Mutating a minibinder against the archaeal protein ApAK_01125

The target is the UPF0215 protein ApAK_01125 from Archaea.

Target sequence: MFKRKARVIGIDDAPFKKGINMSTTLVMVLYRLDFIVEKVIAGKIEVDGSDATDAIIGMFRKLSISTAEAFITEGVTLGGFNIPSIRDIHAETGIPFISYVRRPPDIPAMEKALGKINNNVSLANLRSLKLEPVNIGNEVIYLNLEGIGKEEALSLLLASTRTGKTPEPVRLSHLIASGLANCY

Starting binder sequence: MTEFERLQAELEEVRKQMTEEEFEKYYNALSKNFKEKGEDVEKDAEALRILVVAMIDIAEELNS

The two are predicted to dock like this:
């Protein structure tokens, strides 16, 4: 079980318009499991680009912490088809990474799209996904994990969820990112 | 001092670290978006806390 003051890091990007926005806002929220927001880091990633891995690592370093229980993100993509390497993020930060989706992604369609835009970095990262189904109540979700087992990851997702079905640090990351999108 | 009053005092410290134009831009963007999603910073101390933490970190980025 996780201590009340254990910390997780939520990540989400802002909505954007393809073909118009060349970048989107990325937000990282340092969140305590006793429901305290400790820090917020904002950054940018290129829409359909290849910089999500480095952006997350750089934003993590600005948090100036040595450890957290995990990064948590919904989805396998950020900024459209800008797909991070969770293996590289874990290797560089020492922090486990939890990505979850509520439906299996259409991998062949995503590979085709990435090939058309010649995004070989994101394509390689897409091909490294290892989605594991887990039961949560009457639903199945799919986890892509690095540095953490599926039982502990599910426990963290549940511990970080206050209301509804979205972990609070992810919800707050989106809330802040969408607000800041109007400033950039 | 109430939690709300303490958070307002912290927000005033953030105001000193940026131009009035910058403060109004980020504050209004965040507060309006929060309210549209059910988070009213004028009525809910937790919503205000989230906004204040974001504003502190924005100010640090602007001054780095």
């Amino acid at each position: 079980m996780f201590k009340r003051k254990a910390r997780v890091i939520g990540i989400d990007d802002a909505p954007f318009k393809k073909g118009i926005n060349m970048s989107t806002t990325l937000v990282m929220v340092l969140y305590r499991l006793d429901f305290i927001v400790e820090k917020v880091i904002a950054g940018k990633i290129e829409v359909d680009g290849s910089d999500a891995t480095d952006a997350i690592i750089g934003m993590f370093r600005k948090l100036s912490i040595s450890t957290a229980e995990a990064f948590i993100t919904e989805g396998v993509t950020l900024g459209g088809f800008n797909i991070p390497s969770i293996r590289d993020i874990h290797a560089e930060t020492g922090i486990p990474f939890i990505s979850y989706v509520r439906r299996p992604p259409d991998i062949p369609a995503m590979e085709k799209a990435l090939g058309k835009i010649n995004n070989n970095v994101s394509l390689a990262n897409l091909r490294s996904l290892k989605l594991e189904p887990v039961n949560i109540g009457n639903e199945v979700i799919y986890l892509n994990l690095e540095g953490i087992g599926k039982e502990e990851a599910l426990s963290l997702l549940l511990a970080s969820t206050r209301t509804g079905k979205t972990p609070e640090p992810v919800r707050l990351s989106h809330l802040i990112a969408s607000g800041l999108a109007n400033c950039y | 001092m109430t939690e709300f009053e303490r958070l307002q005092a912290e927000l005033e410290e953030v105001r000193k670290q940026m131009t009035e134009e910058e403060f109004e831009k980020y504050y209004n963007a965040l507060s309006k978006n929060f309210k549209e999603k059910g988070e009213d910073v004028e009525k809910d101390a937790e919503a205000l806390r989230i906004l204040v933490v974001a504003m502190i970190d924005i100010a640090e980025e602007l001054n780095s």

None of these binders was made or tested, and all structures and binding effects are computed predictions.

Round 1 introduced N33A+F34L into the binder's second helix, and the modelled interface improved. N33 had hydrogen-bonded to the target's S178 and L175 backbone, whereas alanine only grazed L175 and G179. Leucine at 34 kept the phenylalanine's contact with target L175 but lost I176. These local losses do not explain the gain, although elsewhere binder D57 moved its backbone hydrogen bond from target V40 to A42 and reached I41. This variant became the parent sequence.

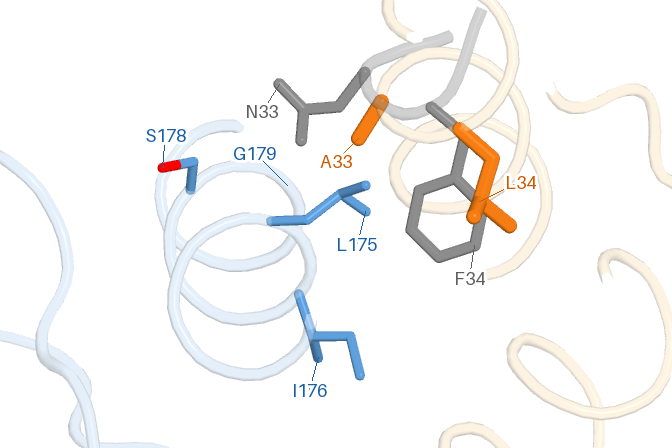
N33A+F34L near target L175, I176, S178 and G179, with old side chains in gray, new ones in orange and target residues in blue. Only one of the repeated predictions is pictured each time, with dashes for its possible hydrogen bonds; a bond that most other predictions lack is treated as absent in the text.

Round 2 tried K25Y+A33M+R49Y, and predicted binding was sharply reduced. In the parent, K25 lay against target C183, A33 sat near L175 and G179, and R49, in the third helix, rested on I36. The variant could not be placed reliably on the target. Two aromatic rings and a methionine may have been too much bulk, but no single mutation can be blamed. The parent was kept.

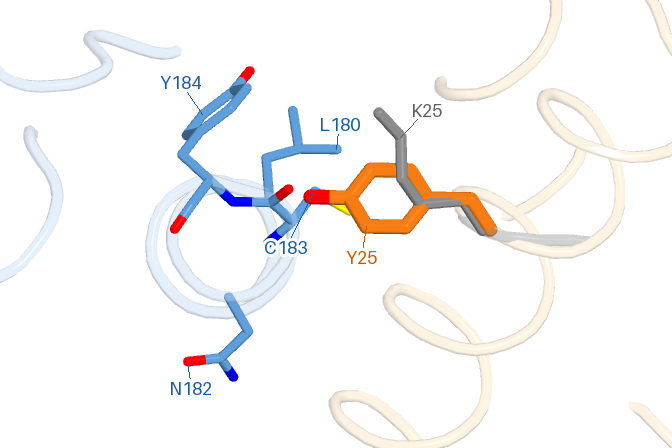
K25Y near target L180, N182, C183 and Y184, with the variant laid onto the parent's pose.

In round 3, K25I+A54V was predicted to be very harmful. Isoleucine retained the contact with target C183, and valine, in the third helix, added I176 to the alanine's contact with V40. However, binder L30 lost target I176 and binder D57 lost I41. A branched side chain at 54 may have gained its contact at the expense of its neighbors. Neither mutation was retained.

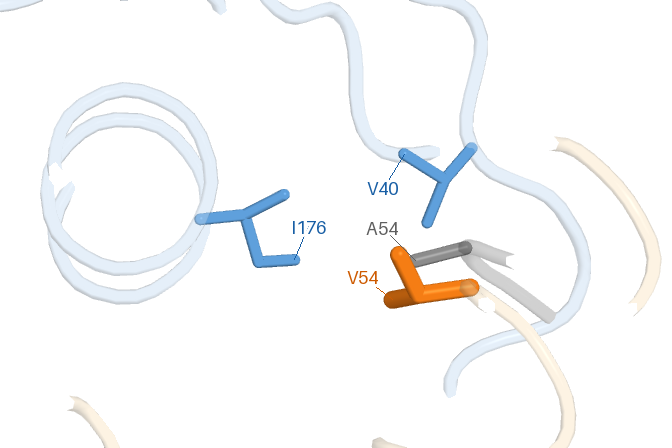
A54V beside target V40 and I176.

Round 4 combined A29L+E39D, with a strongly negative predicted effect. A29, in the second helix, had skimmed target G179 and C183, while E39, in the following loop, formed a salt bridge with target R171. No dependable binding position emerged. Leucine may have crowded the surface, or the shorter aspartate may have fallen short of the arginine. The parent stood.

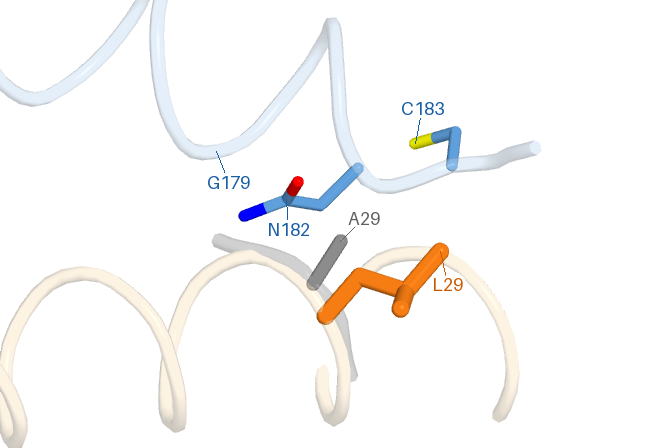
A29L near target G179, N182 and C183.

With E46D+D57E in round 5, predicted binding was essentially unchanged. Both mutations altered the length of an acidic side chain in the third helix. D46 preserved the salt bridge to target R162, and E57 still lay against target V40 and I41 and hydrogen-bonded to the A42 backbone. Either length apparently served at these positions, and the parent was not replaced.

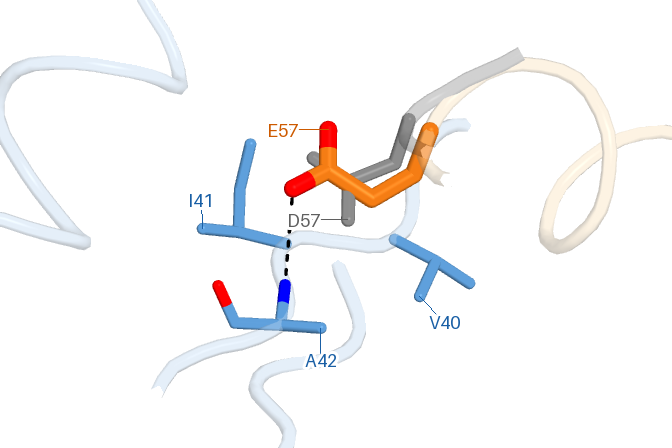
D57E beside target V40, I41 and A42.

Round 6 tested F4Y+A33S+L34F, which was predicted to be harmless but no real help. Position 4, in the first helix, had no lasting target contact with either ring. Serine added a hydrogen bond to the target's L175 backbone, and phenylalanine regained I176, but binder I50 lost I176 and binder V53 lost V40. The gains and losses may have cancelled. The parent stayed.

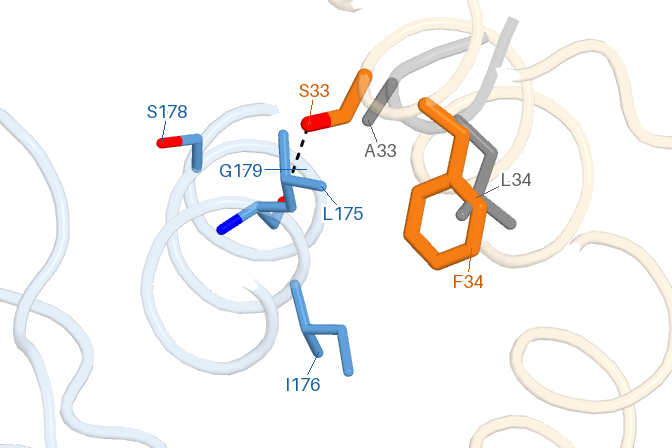
A33S+L34F near target L175, I176, S178 and G179.

Round 7 brought Y26H+A54E+E61D, and the modelled interface deteriorated severely. Y26, in the second helix, had covered target L180 and C183, A54 had touched V40, and E61, late in the third helix, had paired with K62. The variant found no convincing placement. A carboxylate against valine is a plausible cause, since burying charge is costly, though the smaller ring at 26 and shorter acid at 61 are also suspects. The variant was dropped.

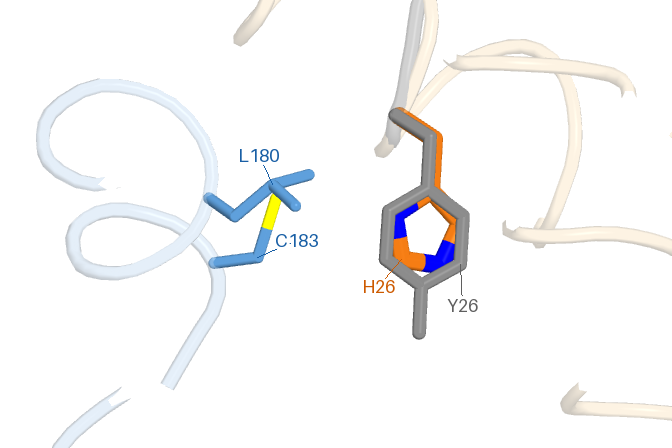
Y26H near target L180 and C183, with the variant laid onto the parent's pose.

In round 8, E39L+D57A was predicted to impair binding. Leucine gave up the salt bridge and only brushed target R171. Alanine still touched target V40 and I41 but could not hydrogen-bond to the A42 backbone. Either missing polar interaction could account for the decline, and the parent was kept.

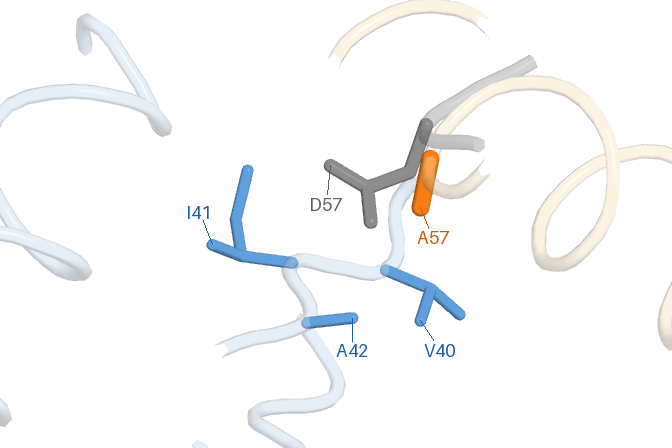
D57A beside target V40, I41 and A42.

Round 9 made L30K+A54M, and predicted binding was greatly reduced. L30, in the second helix, had nestled against target I176 and L180, and A54 against V40. With no trustworthy complex to inspect, the likely reading is that lysine brought charge into a hydrophobic patch, that methionine overfilled a small space, or both. Neither was carried forward.

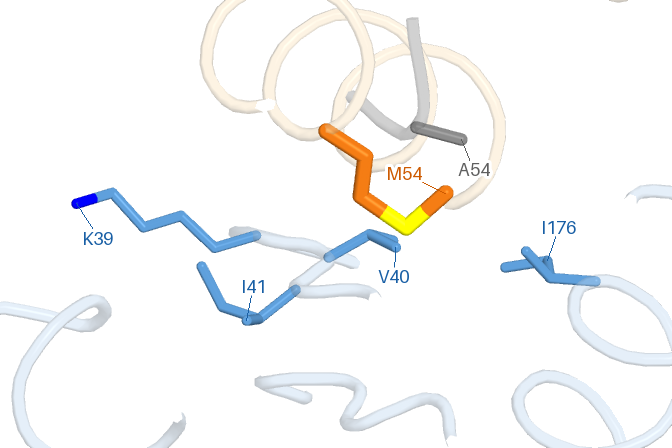
A54M near target K39, V40, I41 and I176, with the variant laid onto the parent's pose.

Round 10 paired A33H+V53L, and the predicted effect was positive. Histidine lay across target L175, S178 and G179, hydrogen-bonding to S178 and to the backbone of the other two, where alanine had hardly reached. In the third helix, leucine touched the same target strand as valine had, V37 through V40, perhaps filling the space better. The histidine made the more visible change, but neither mutation was tested alone. Both entered the parent sequence.

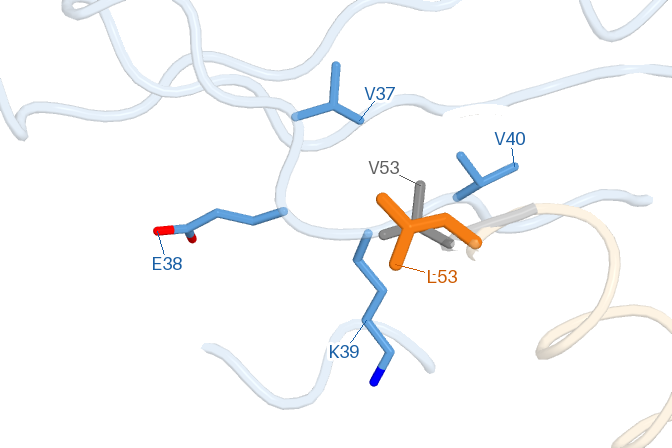
V53L against target V37, E38, K39 and V40.

In round 11, A29V+R49Y caused the modelled interface to deteriorate badly. Valine added target N182 to the alanine's contact with C183, and tyrosine, like the arginine before it, hydrogen-bonded to the target's V37 backbone. Meanwhile binder L53 lost target E38 and K39, which suggests that the new side chains pushed the third helix partly off the strand. The parent was unchanged.

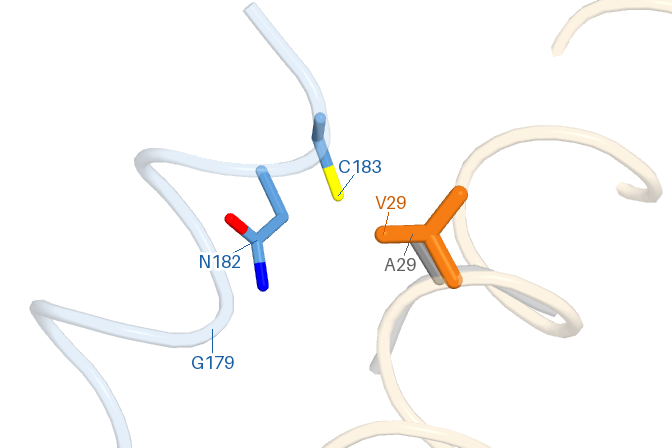
A29V near target G179, N182 and C183.

Round 12 applied D57I+E61I, which was predicted to impair binding severely. I57 touched target V40 and L180 but lost I41 and the hydrogen bond to A42. I61 gave up the salt bridge to target K62 and barely reached Y184. Binder H33 also came away from target L175, so the binder seems to have shifted. Exposed backbone at a strand edge offers hydrogen bonds that isoleucine cannot use. The variant was discarded.

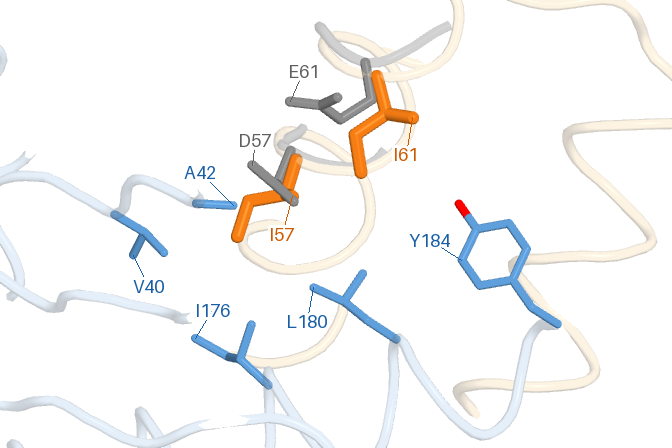
D57I+E61I near target V40, A42, I176, L180 and Y184, with the parent binder laid onto the new pose.

Round 13 introduced L34F+E39K+E61Q, and predicted binding was improved. Phenylalanine again reached target I176 as well as L175. Binder K39 lost the salt bridge and put a positive charge near target R171, but also lay against L175. Q61 exchanged the salt bridge with target K62 for hydrogen bonds to Y184 and the A42 backbone, and rested against Y184. An amide can both donate and accept hydrogen bonds, which may suit that site. Binder H33 lost its hydrogen bonds, yet the combination came out ahead and became the parent sequence.

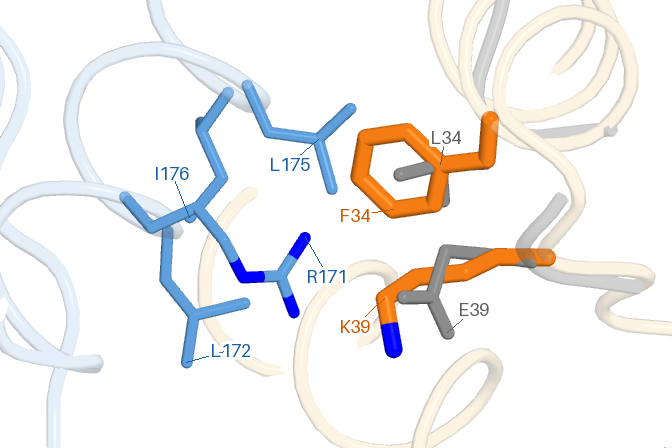
E39K+L34F near target R171, L172, L175 and I176.

Round 14 tried F34I+I50L+I58A, with a strongly negative predicted effect. I34 lost target L175 and only grazed I176. In the third helix, L50 kept target L172 but traded V37 for I176, and A58 scarcely reached L180, which isoleucine had covered. Binder K39 lost L175 too. Thinner hydrophobic packing along the target helix probably caused the decline, and the parent was retained.

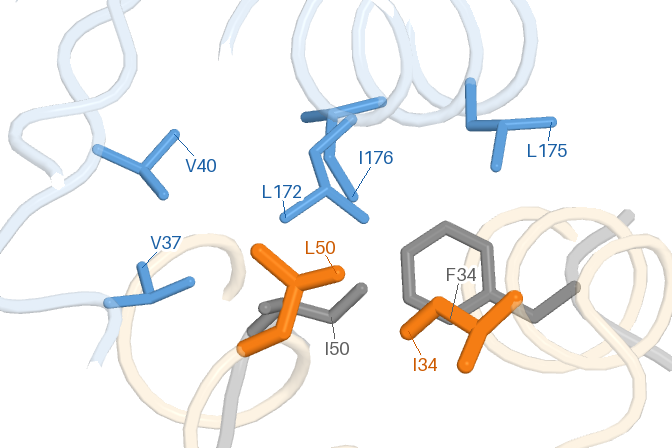
I50L+F34I near target V37, V40, L172, L175 and I176.

In round 15, H33A+F34L+K39Y left predicted binding about the same. Alanine and leucine gave up much of the contact with target L175 through G179, while tyrosine replaced the like-charge pairing with a hydrogen bond to target R171. Binder Y26 also gained a hydrogen bond to the C183 backbone. These gains may have compensated, or H33 and F34 may contribute less than their contacts suggest. The parent stayed.

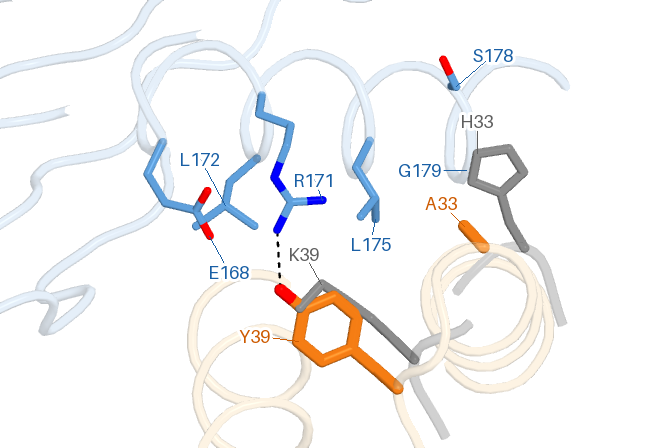
K39Y+H33A near target E168, R171, L172, L175, S178 and G179.

Round 16 tested K25T+A29P, which was predicted to be roughly neutral. Threonine loosened the contact with target C183, proline settled against that residue, and binder I58 lost target L180. Proline often disturbs helices, but here its compact ring may have fitted better than the leucine or valine tried earlier. Neither mutation was adopted.

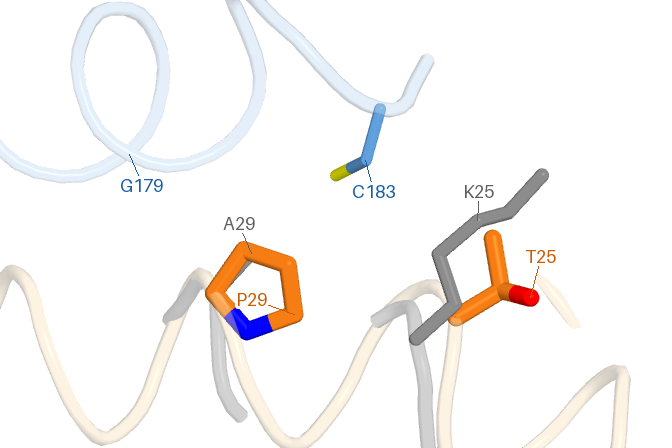
A29P+K25T near target G179 and C183.

Round 17 combined Y26R+A54I+Q61E, and the modelled interface deteriorated. Arginine only brushed target C183 and Y184, where the tyrosine ring had rested. Isoleucine pressed against target I176 and L180, but binder L30 lost L180, echoing the displacement seen with valine at 54. E61 lost the glutamine's hydrogen bonds and hardly touched target K62. Any of the three could have contributed, and the parent was kept.

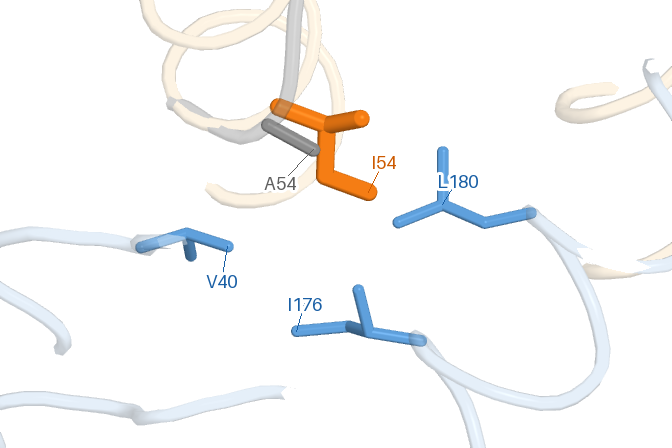
A54I beside target V40, I176 and L180.

In round 18, K25R+L30V was predicted to be very harmful. Arginine maintained the contact with target C183, while valine kept L180 but lost G179. Valine is shorter than leucine and less favorable in a helix, which may matter, though so small a contact change does not fully explain so large a decline. The parent stood.

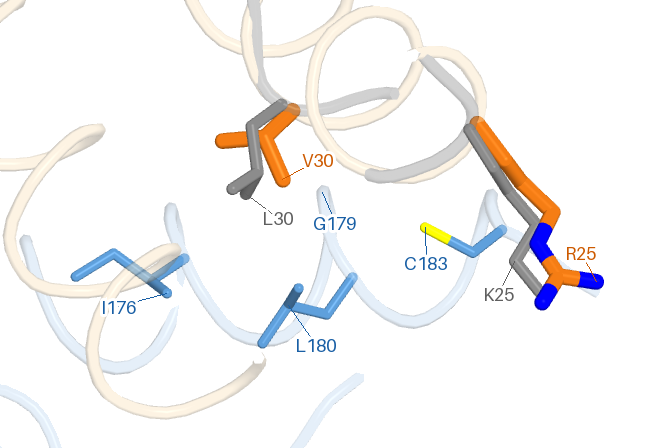
L30V+K25R near target I176, G179, L180 and C183.

The best design was the one from round 13, which differed from the start by N33H+E39K+V53L+E61Q, position 34 having returned to phenylalanine. Its predicted binding was greatly improved over the starting binder, and its interface was modelled with confidence.

Final binder sequence: MTEFERLQAELEEVRKQMTEEEFEKYYNALSKHFKEKGKDVEKDAEALRILVLAMIDIAEQLNS

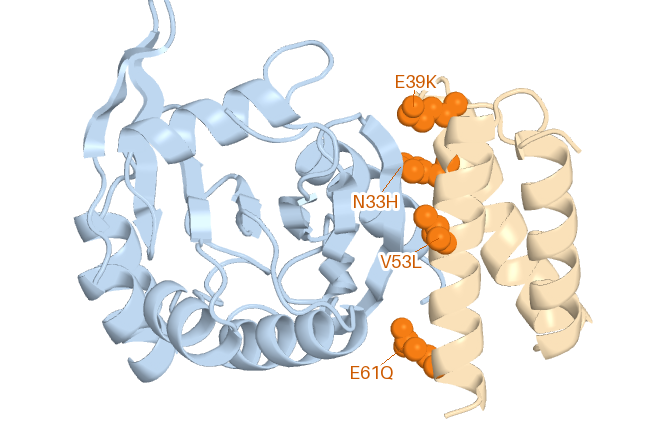
The whole final complex, with the target in pale blue, the binder in pale orange and side chains that differ from the start as orange spheres.

The predictions favor a binder that covers two neighboring surfaces, though mutations always came in groups and the role of each remains an inference. Along the target helix from L172 to L180 and the adjoining C183 and Y184, they favor substantial hydrophobic side chains: binder Y26, L30, I50 and I58, with phenylalanine or leucine at 34. Histidine fitted at 33, but alanine was also tolerated.

Along the target strand from V37 to A42, the predictions favor leucine at binder 53 and polar groups that reach the backbone: R49, aspartate or glutamate at 57, and glutamine at 61, which also engaged target Y184. An acid of either length at binder 46 paired with target R162. The salt bridge from binder 39 to target R171 appeared dispensable, since lysine and tyrosine were both accommodated.

The predictions disfavor enlarging binder A54, placing leucine or valine at 29 or tyrosine at 49, shrinking or charging the hydrophobic residues at 26, 30 and 58, and replacing the polar groups at 57 and 61 with hydrocarbon. A larger side chain that gained a contact often did so while a neighbor lost one, so the modelled fit is best judged across both surfaces together.